# Shaping a nanobody against a WGR domain-containing protein

The surface this nanobody covers is a stretch of β-strands with an adjoining loop, where hydrophobic side chains lie among charged ones. It belongs to a WGR domain-containing protein from Candidatus Accumulibacter.

Target sequence: MRVRWETSTRYYEVRLMRDLLQDWVLVVSRGGKTSRLGALRTLFVSSEEEGMKMIEALEKVRTRRGYVRVPV

Starting nanobody: QVKLEESGGGLVQAGGSLRLSCAASGRTSSIIAMGWFRQTPGKERELVAAIYMNVPRTHYADSVKGRFTISRDNAKSTVYLQMNSLKPEDTAVYYCAAAVFDADDLYWGPGTQVTVSS

Predicted complex (target, then binder):
């Protein structure tokens, strides 16, 4: 599952997936749209459901900060 | 996209050591984790060791704990598998794999043969 939010200049994308270790991870990719220096952050979650709850929380924060959800 | 190239396989006697290398090229900044799988004929690939590129976390299969060490050099986009105290049971084709943020499937190298003779 992938979800992406953007402003005019920045992006914030998350992917909820199982990794090589069969663990649930939420991977965050963020940065400026014109920058090659975006950052990846890996968050470990106990289940798909916990990951989905974290995505809902991220959407609330992104919306407050002026991001809009875009197709991936 | 990402391309993986393994090196360092070969023939070694039991109790010996080998060091495998996997160099990544292409969109390497999108790599989340890299690892080593191994496969013998007629069996599924099994995870041997994995390392995350941006957090200090590693994982080992129980069968290799204490004998194998995975490490990374992010500047070279390369991971290494130090294989010590090798056993005949470690004989397999070893594949490097990478999980990448924007791809659904793992990227795989072509594989390198490790043969451990008694």
């Amino acid at each position: 599952m992938r979800v992406r939010w953007e402003t005019s200049t920045r992006y914030y994308e998350v992917r909820l997936m199982r990794d090589l270790l069969q663990d649930w991870v939420l991977v965050v990719s963020r940065g400026g749209k014109t920058s090659r220096l975006g950052a990846l952050r890996t968050l470990f979650v106990s289940s798909e459901e916990e990951g989905m709850k974290m995505i809902e929380a991220l959407e609330k924060v992104r919306t407050r900060r002026g991001y809009v959800r875009v197709p991936v | 996209q990402v391309k993986l190239e393994e090196s360092g396989g070969g023939l070694v006697q039991a109790g010996g050591s080998l060091r495998l290398s996997c160099a990544a090229s292409g969109r390497t900044s999108s790599i989340i984790a890299m690892g080593w799988f191994r496969q013998t004929p007629g069996k599924e690939r099994e995870l041997v060791a994995a390392i995350y590129m941006n957090v200090p976390r590693t994982h080992y299969a129980d069968s290799v704990k204490g004998r194998f060490t995975i490490s990374r050099d992010n500047a070279k986009s390369t991971v290494y598998l130090q294989m010590n105290s090798l056993k005949p049971e470690d004989t397999a084709v070893y594949y490097c794999a990478a999980a990448v943020f924007d791809a659904d499937d793992l990227y795989w190298g072509p594989g390198t043969q490790v043969t451990v003779s008694s």

All structures and binding outcomes here are computational estimates, and none has been measured. Each variant is made from, and compared with, the template, meaning the best design so far. Numbering is sequential along each chain, with no antibody scheme, and residues belong to the nanobody unless marked as the target's.

## D104H

Q: What does D104H in CDR3 do?

A: Computed binding stays about level. The salt bridge to target R15 fades to a glancing contact, while Y52 gains a hydrogen bond to target D23.

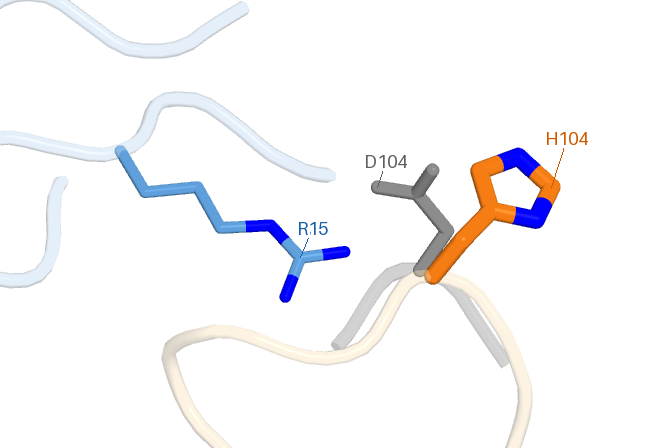
D104H beside target R15, with the old side chain gray, the new one orange and the target residue blue. The close-ups each come from a single predicted structure, whose polar contacts are dashed; the text goes by what most predictions agree on, which may be fewer bonds.

## Y52V

Q: How does Y52V in CDR2 fare?

A: It is a predicted loss. Tyrosine hydrogen-bonds to target D19 and rests against target D19, L21 and F44. Valine probably cannot span that patch, though the variant's placement is too uncertain to tell.

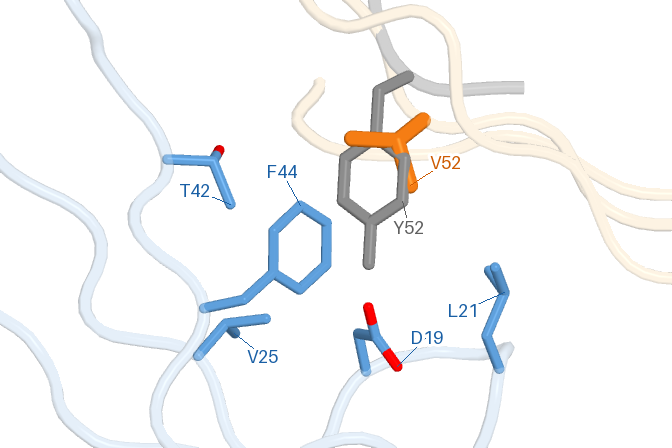
Y52V with target D19, L21, V25, T42 and F44.

## A33P

Q: What follows from A33P in CDR1?

A: Predicted binding hardly moves. Alanine only grazes target L20, whereas proline lies against target L20 and L21, and Y52 adds a hydrogen bond to target D23. The contacts do not explain why no gain follows.

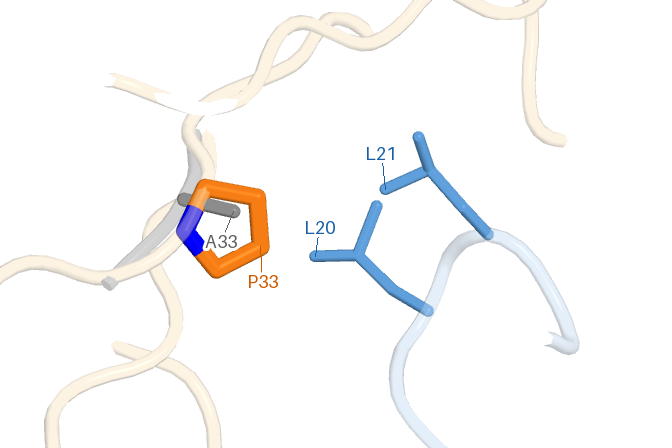
A33P beside target L20 and L21.

## V100L

Q: Does V100L in CDR3 alter computed binding?

A: Not appreciably. Valine brushes target R15, and the longer leucine merely brushes target M17 as well, so it probably buries little extra surface.

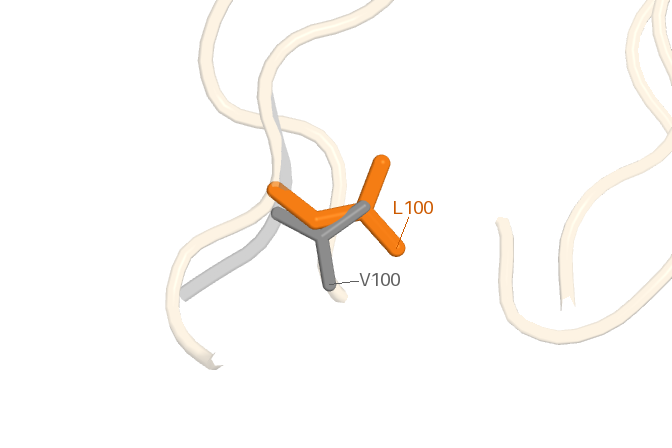
V100L, with no target residue near enough to be drawn.

## D104E

Q: What happens with D104E in CDR3?

A: Computed binding holds steady. Glutamate keeps the negative charge but loses the salt bridge to target R15, suggesting that this bridge contributes little.

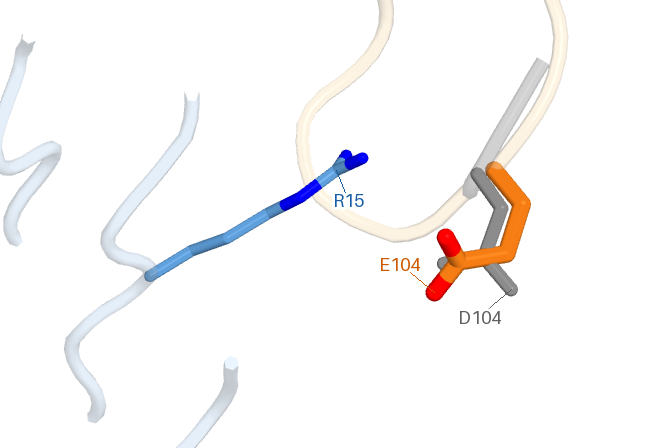
D104E next to target R15.

## A103Q

Q: How does A103Q in CDR3 compare with the template?

A: The two are predicted to bind about equally. Both residues hydrogen-bond to target R15 through their backbone, which needs no particular side chain.

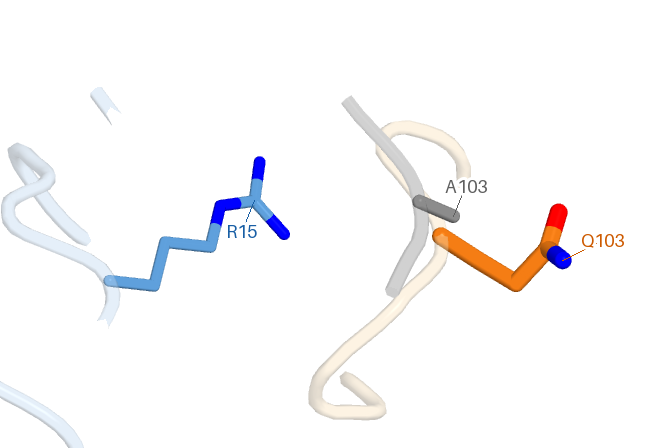
A103Q next to target R15.

## A50V+Y52L+D102E

Q: What comes of combining A50V and Y52L in CDR2 with D102E in CDR3?

A: Computed binding goes down. In the template, A50 touches target L20 and L21, Y52 hydrogen-bonds to target D19, and D102 skims target R2 and R15. The variant cannot be placed reliably. Losing tyrosine is a plausible cause, given Y52V, but the mutations are not separated.

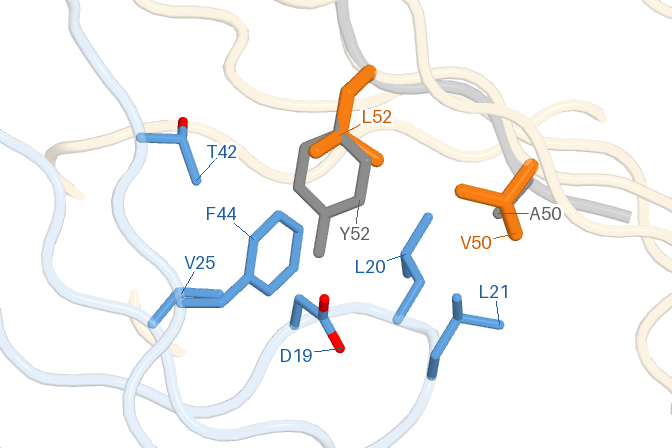
Y52L and A50V with target D19, L20, L21, V25, T42 and F44.

## F101L

Q: What is the effect of F101L in CDR3?

A: It brings a large predicted loss. Phenylalanine lies across target E13, V14, R15, V27, S29 and L40, and its backbone hydrogen-bonds to target R15. No dependable arrangement emerges with leucine, which is hydrophobic too but probably cannot cover the strands as a flat ring does.

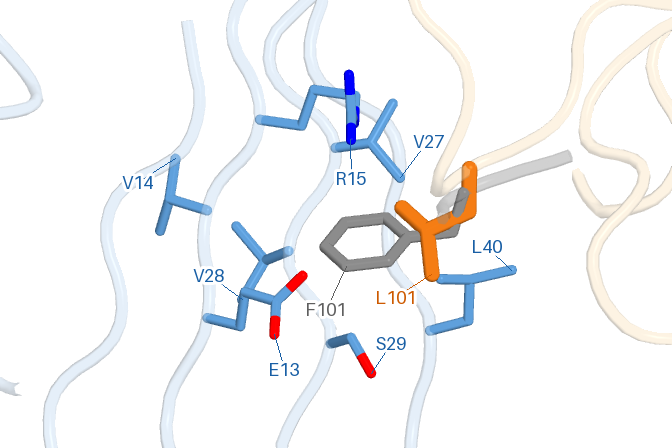
F101L among target E13, V14, R15, V27, V28, S29 and L40.

## S30D

Q: Where does S30D in CDR1 leave computed binding?

A: About where it was. Serine and aspartate both sit at the fringe, just reaching target L40. A50 and Y52 lose their packing against target L21 at no evident cost.

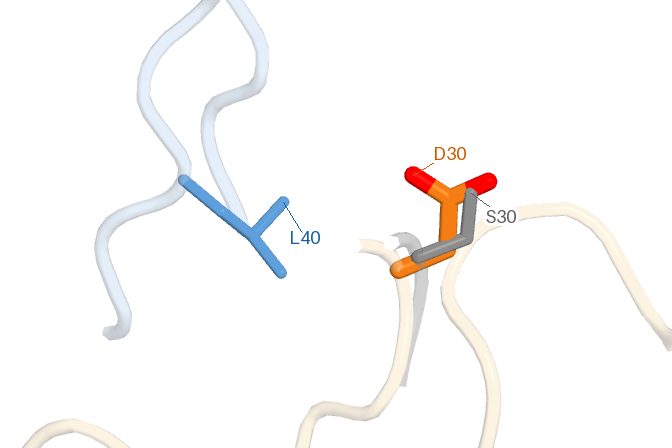
S30D near target L40.

## G35D

Q: How does the design respond to G35D in CDR1?

A: The mutation is predicted to diminish binding. Glycine makes faint contact with target L20, and the variant's geometry is uncertain. A charged side chain may be hard to accommodate beside that leucine.

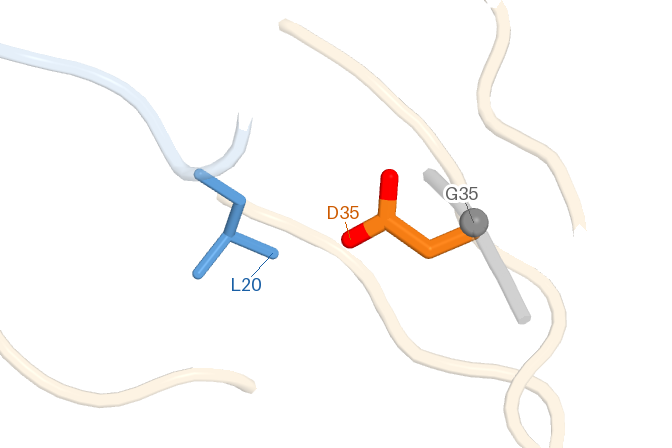
G35D near target L20.

## F101K

Q: What does F101K in CDR3 do?

A: Computed binding drops. The ring that covers the strands around target V27 is gone, and the model cannot settle on a placement. Together with F101L, this suggests that neither a branched hydrophobe nor a flexible, charged chain replaces the aromatic face.

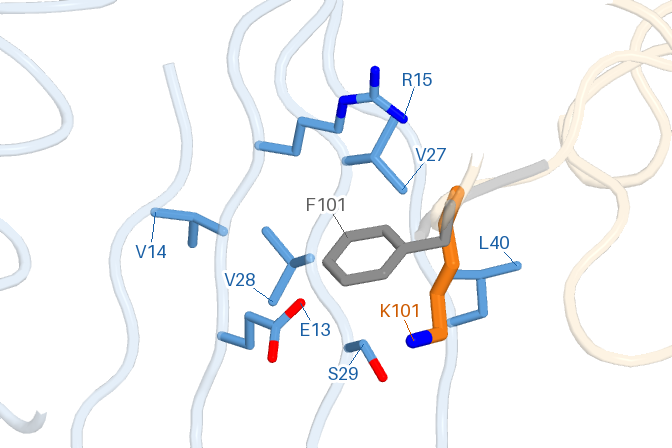
F101K among target E13, V14, R15, V27, V28, S29 and L40.

## A33I

Q: How does A33I in CDR1 fare?

A: It is a predicted gain and becomes the template. Where alanine only grazes target L20, isoleucine nestles against target L20 and L21, although A50 loses its contact with the latter. Proline reaches the same leucines without benefit, so isoleucine's size and shape probably matter more than contact alone.

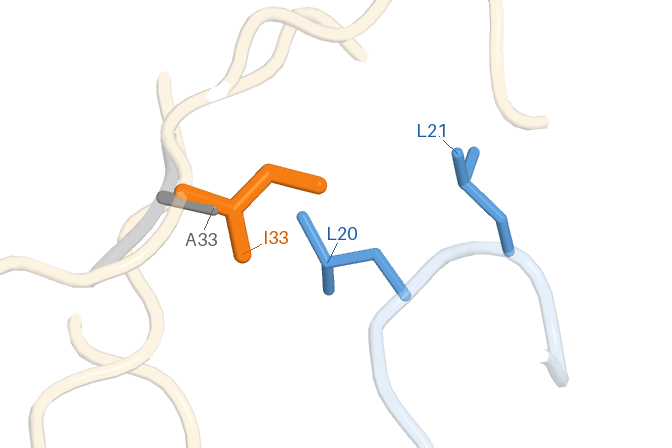
A33I beside target L20 and L21.

## A99E

Q: What follows from A99E in CDR3?

A: Computed binding goes up by a large margin, and the template now carries A33I+A99E. Alanine has no consistent contact, but glutamate reaches target M17, D19 and L20 and hydrogen-bonds to the backbone of that leucine. Anchoring the target's loop this way may explain the gain. Meanwhile, A50 regains target L21 and framework F37 loses target L20.

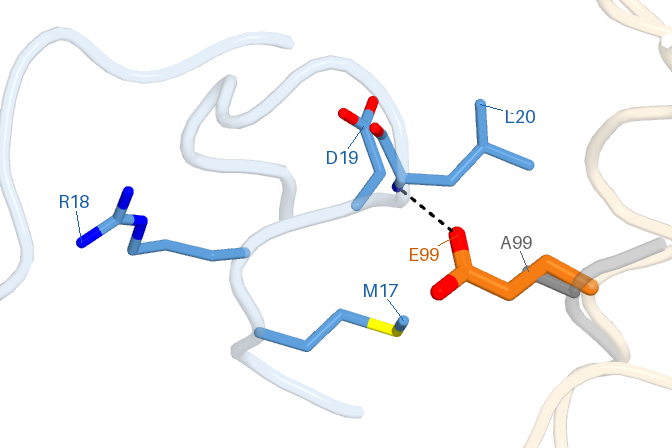
A99E with target M17, R18, D19 and L20.

## D104Y

Q: Does D104Y in CDR3 shift the prediction?

A: Computed binding is essentially unchanged. Tyrosine leans against target R15 in place of the salt bridge. As with histidine and glutamate, the position appears tolerant.

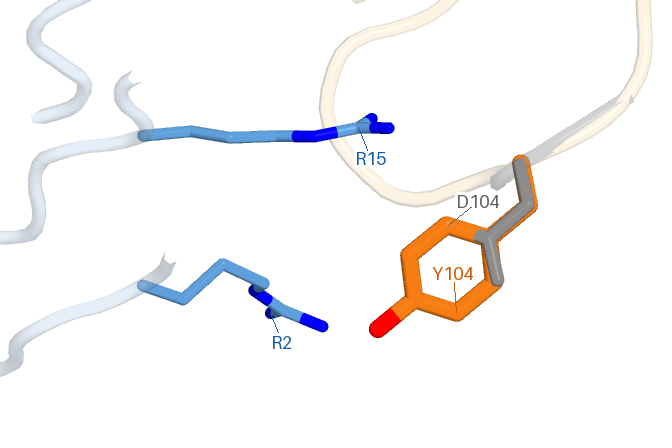
D104Y with target R2 and R15.

## S30Y+N54D+R57N

Q: What happens when S30Y in CDR1 joins N54D and R57N in CDR2?

A: The combination is predicted to boost binding, and all three mutations enter the template. N54 only skims target L40, whereas D54 sits against target R41 and T42 and hydrogen-bonds to the threonine's side chain and backbone. N57 keeps contact with target F44 but gives up arginine's salt bridge to target D23, which now hydrogen-bonds to Y52. Y30 stays peripheral, lightly touching target Y11, S29 and L40. The new hydrogen bonds may help, but no single mutation can take the credit.

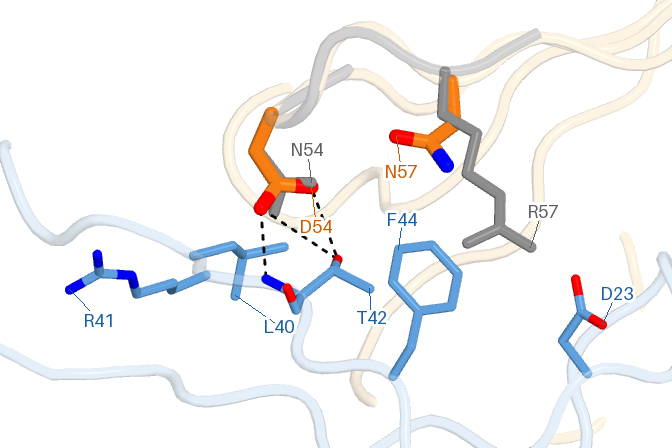
N54D and R57N with target D23, L40, R41, T42 and F44.

## E99G

Q: What is the effect of E99G in CDR3?

A: Computed binding goes down. Glycine loses glutamate's packing and its hydrogen bond to the backbone of target L20. I33 also parts from target D19, and Y52 loses its bond to target D23. Glutamate's contacts apparently outweigh any repulsion from the nearby negative charge of target D19.

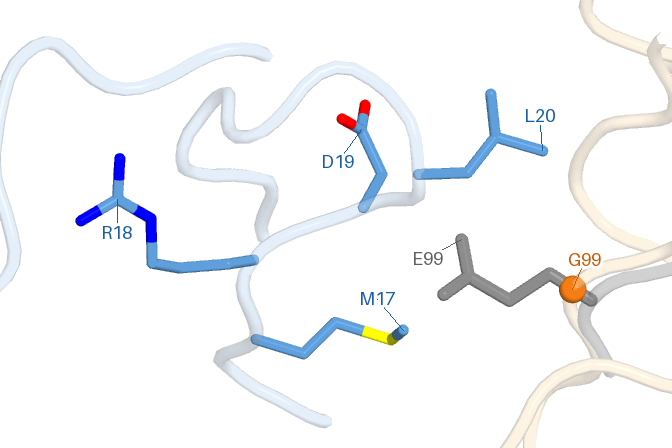
E99G with target M17, R18, D19 and L20.

## D54Q

Q: How does D54Q in CDR2 compare with the template?

A: Predicted binding is similar, so D54 stays. Glutamine keeps a hydrogen bond to target T42 but loses the one to its backbone, and its packing shifts from target R41 and T42 to target L40. A negative charge seems unnecessary here.

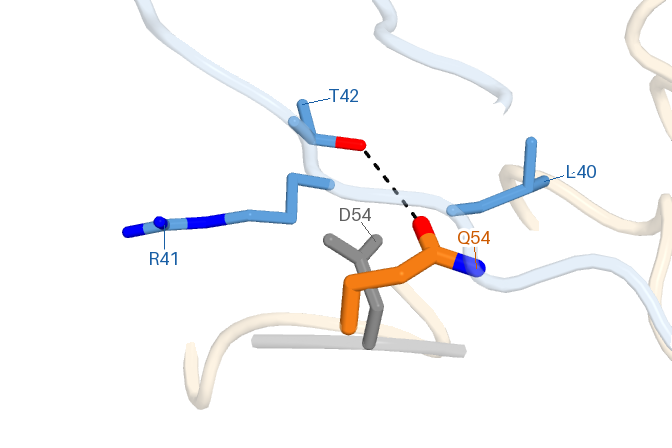
D54Q with target L40, R41 and T42.

## S30Y+A33I+N54D+R57N+A99E

The best design overall carries these five mutations. It shows a large predicted gain over the start, and its interface is modelled with confidence.

Final nanobody: QVKLEESGGGLVQAGGSLRLSCAASGRTSYIIIMGWFRQTPGKERELVAAIYMDVPNTHYADSVKGRFTISRDNAKSTVYLQMNSLKPEDTAVYYCAAEVFDADDLYWGPGTQVTVSS

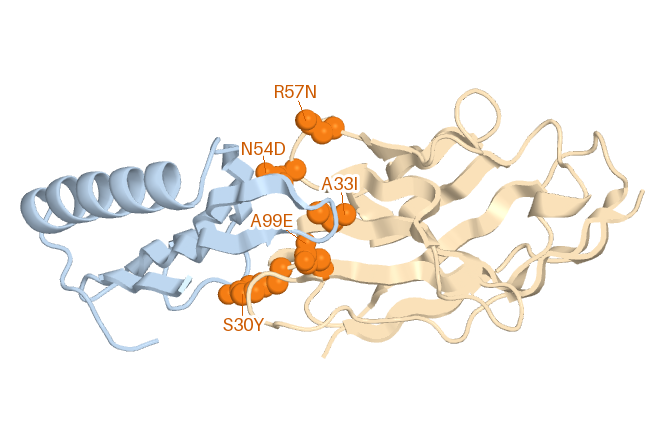
The final complex, with the target pale blue, the nanobody pale orange and the side chains that differ from the start as orange spheres.

## What this target wants from a binder

The predictions favor keeping two aromatic residues: F101 across the target's strands, and Y52, which combines packing against target L21 and F44 with hydrogen bonds to target D19 and D23. At the target's L20 and L21 loop, they favor a bulky, branched hydrophobe at position 33 and a glutamate at 99 that reaches the loop's backbone. They also favor S30Y+N54D+R57N as a set, with either aspartate or glutamine at 54 hydrogen-bonding to target T42.

The single mutations tried at positions 30, 100, 103 and 104 make little predicted difference, even when they remove a salt bridge. The changes to avoid, by these predictions, are replacing the ring at 52 or 101 with a non-aromatic side chain, putting aspartate at 35, and removing the side chain at 99.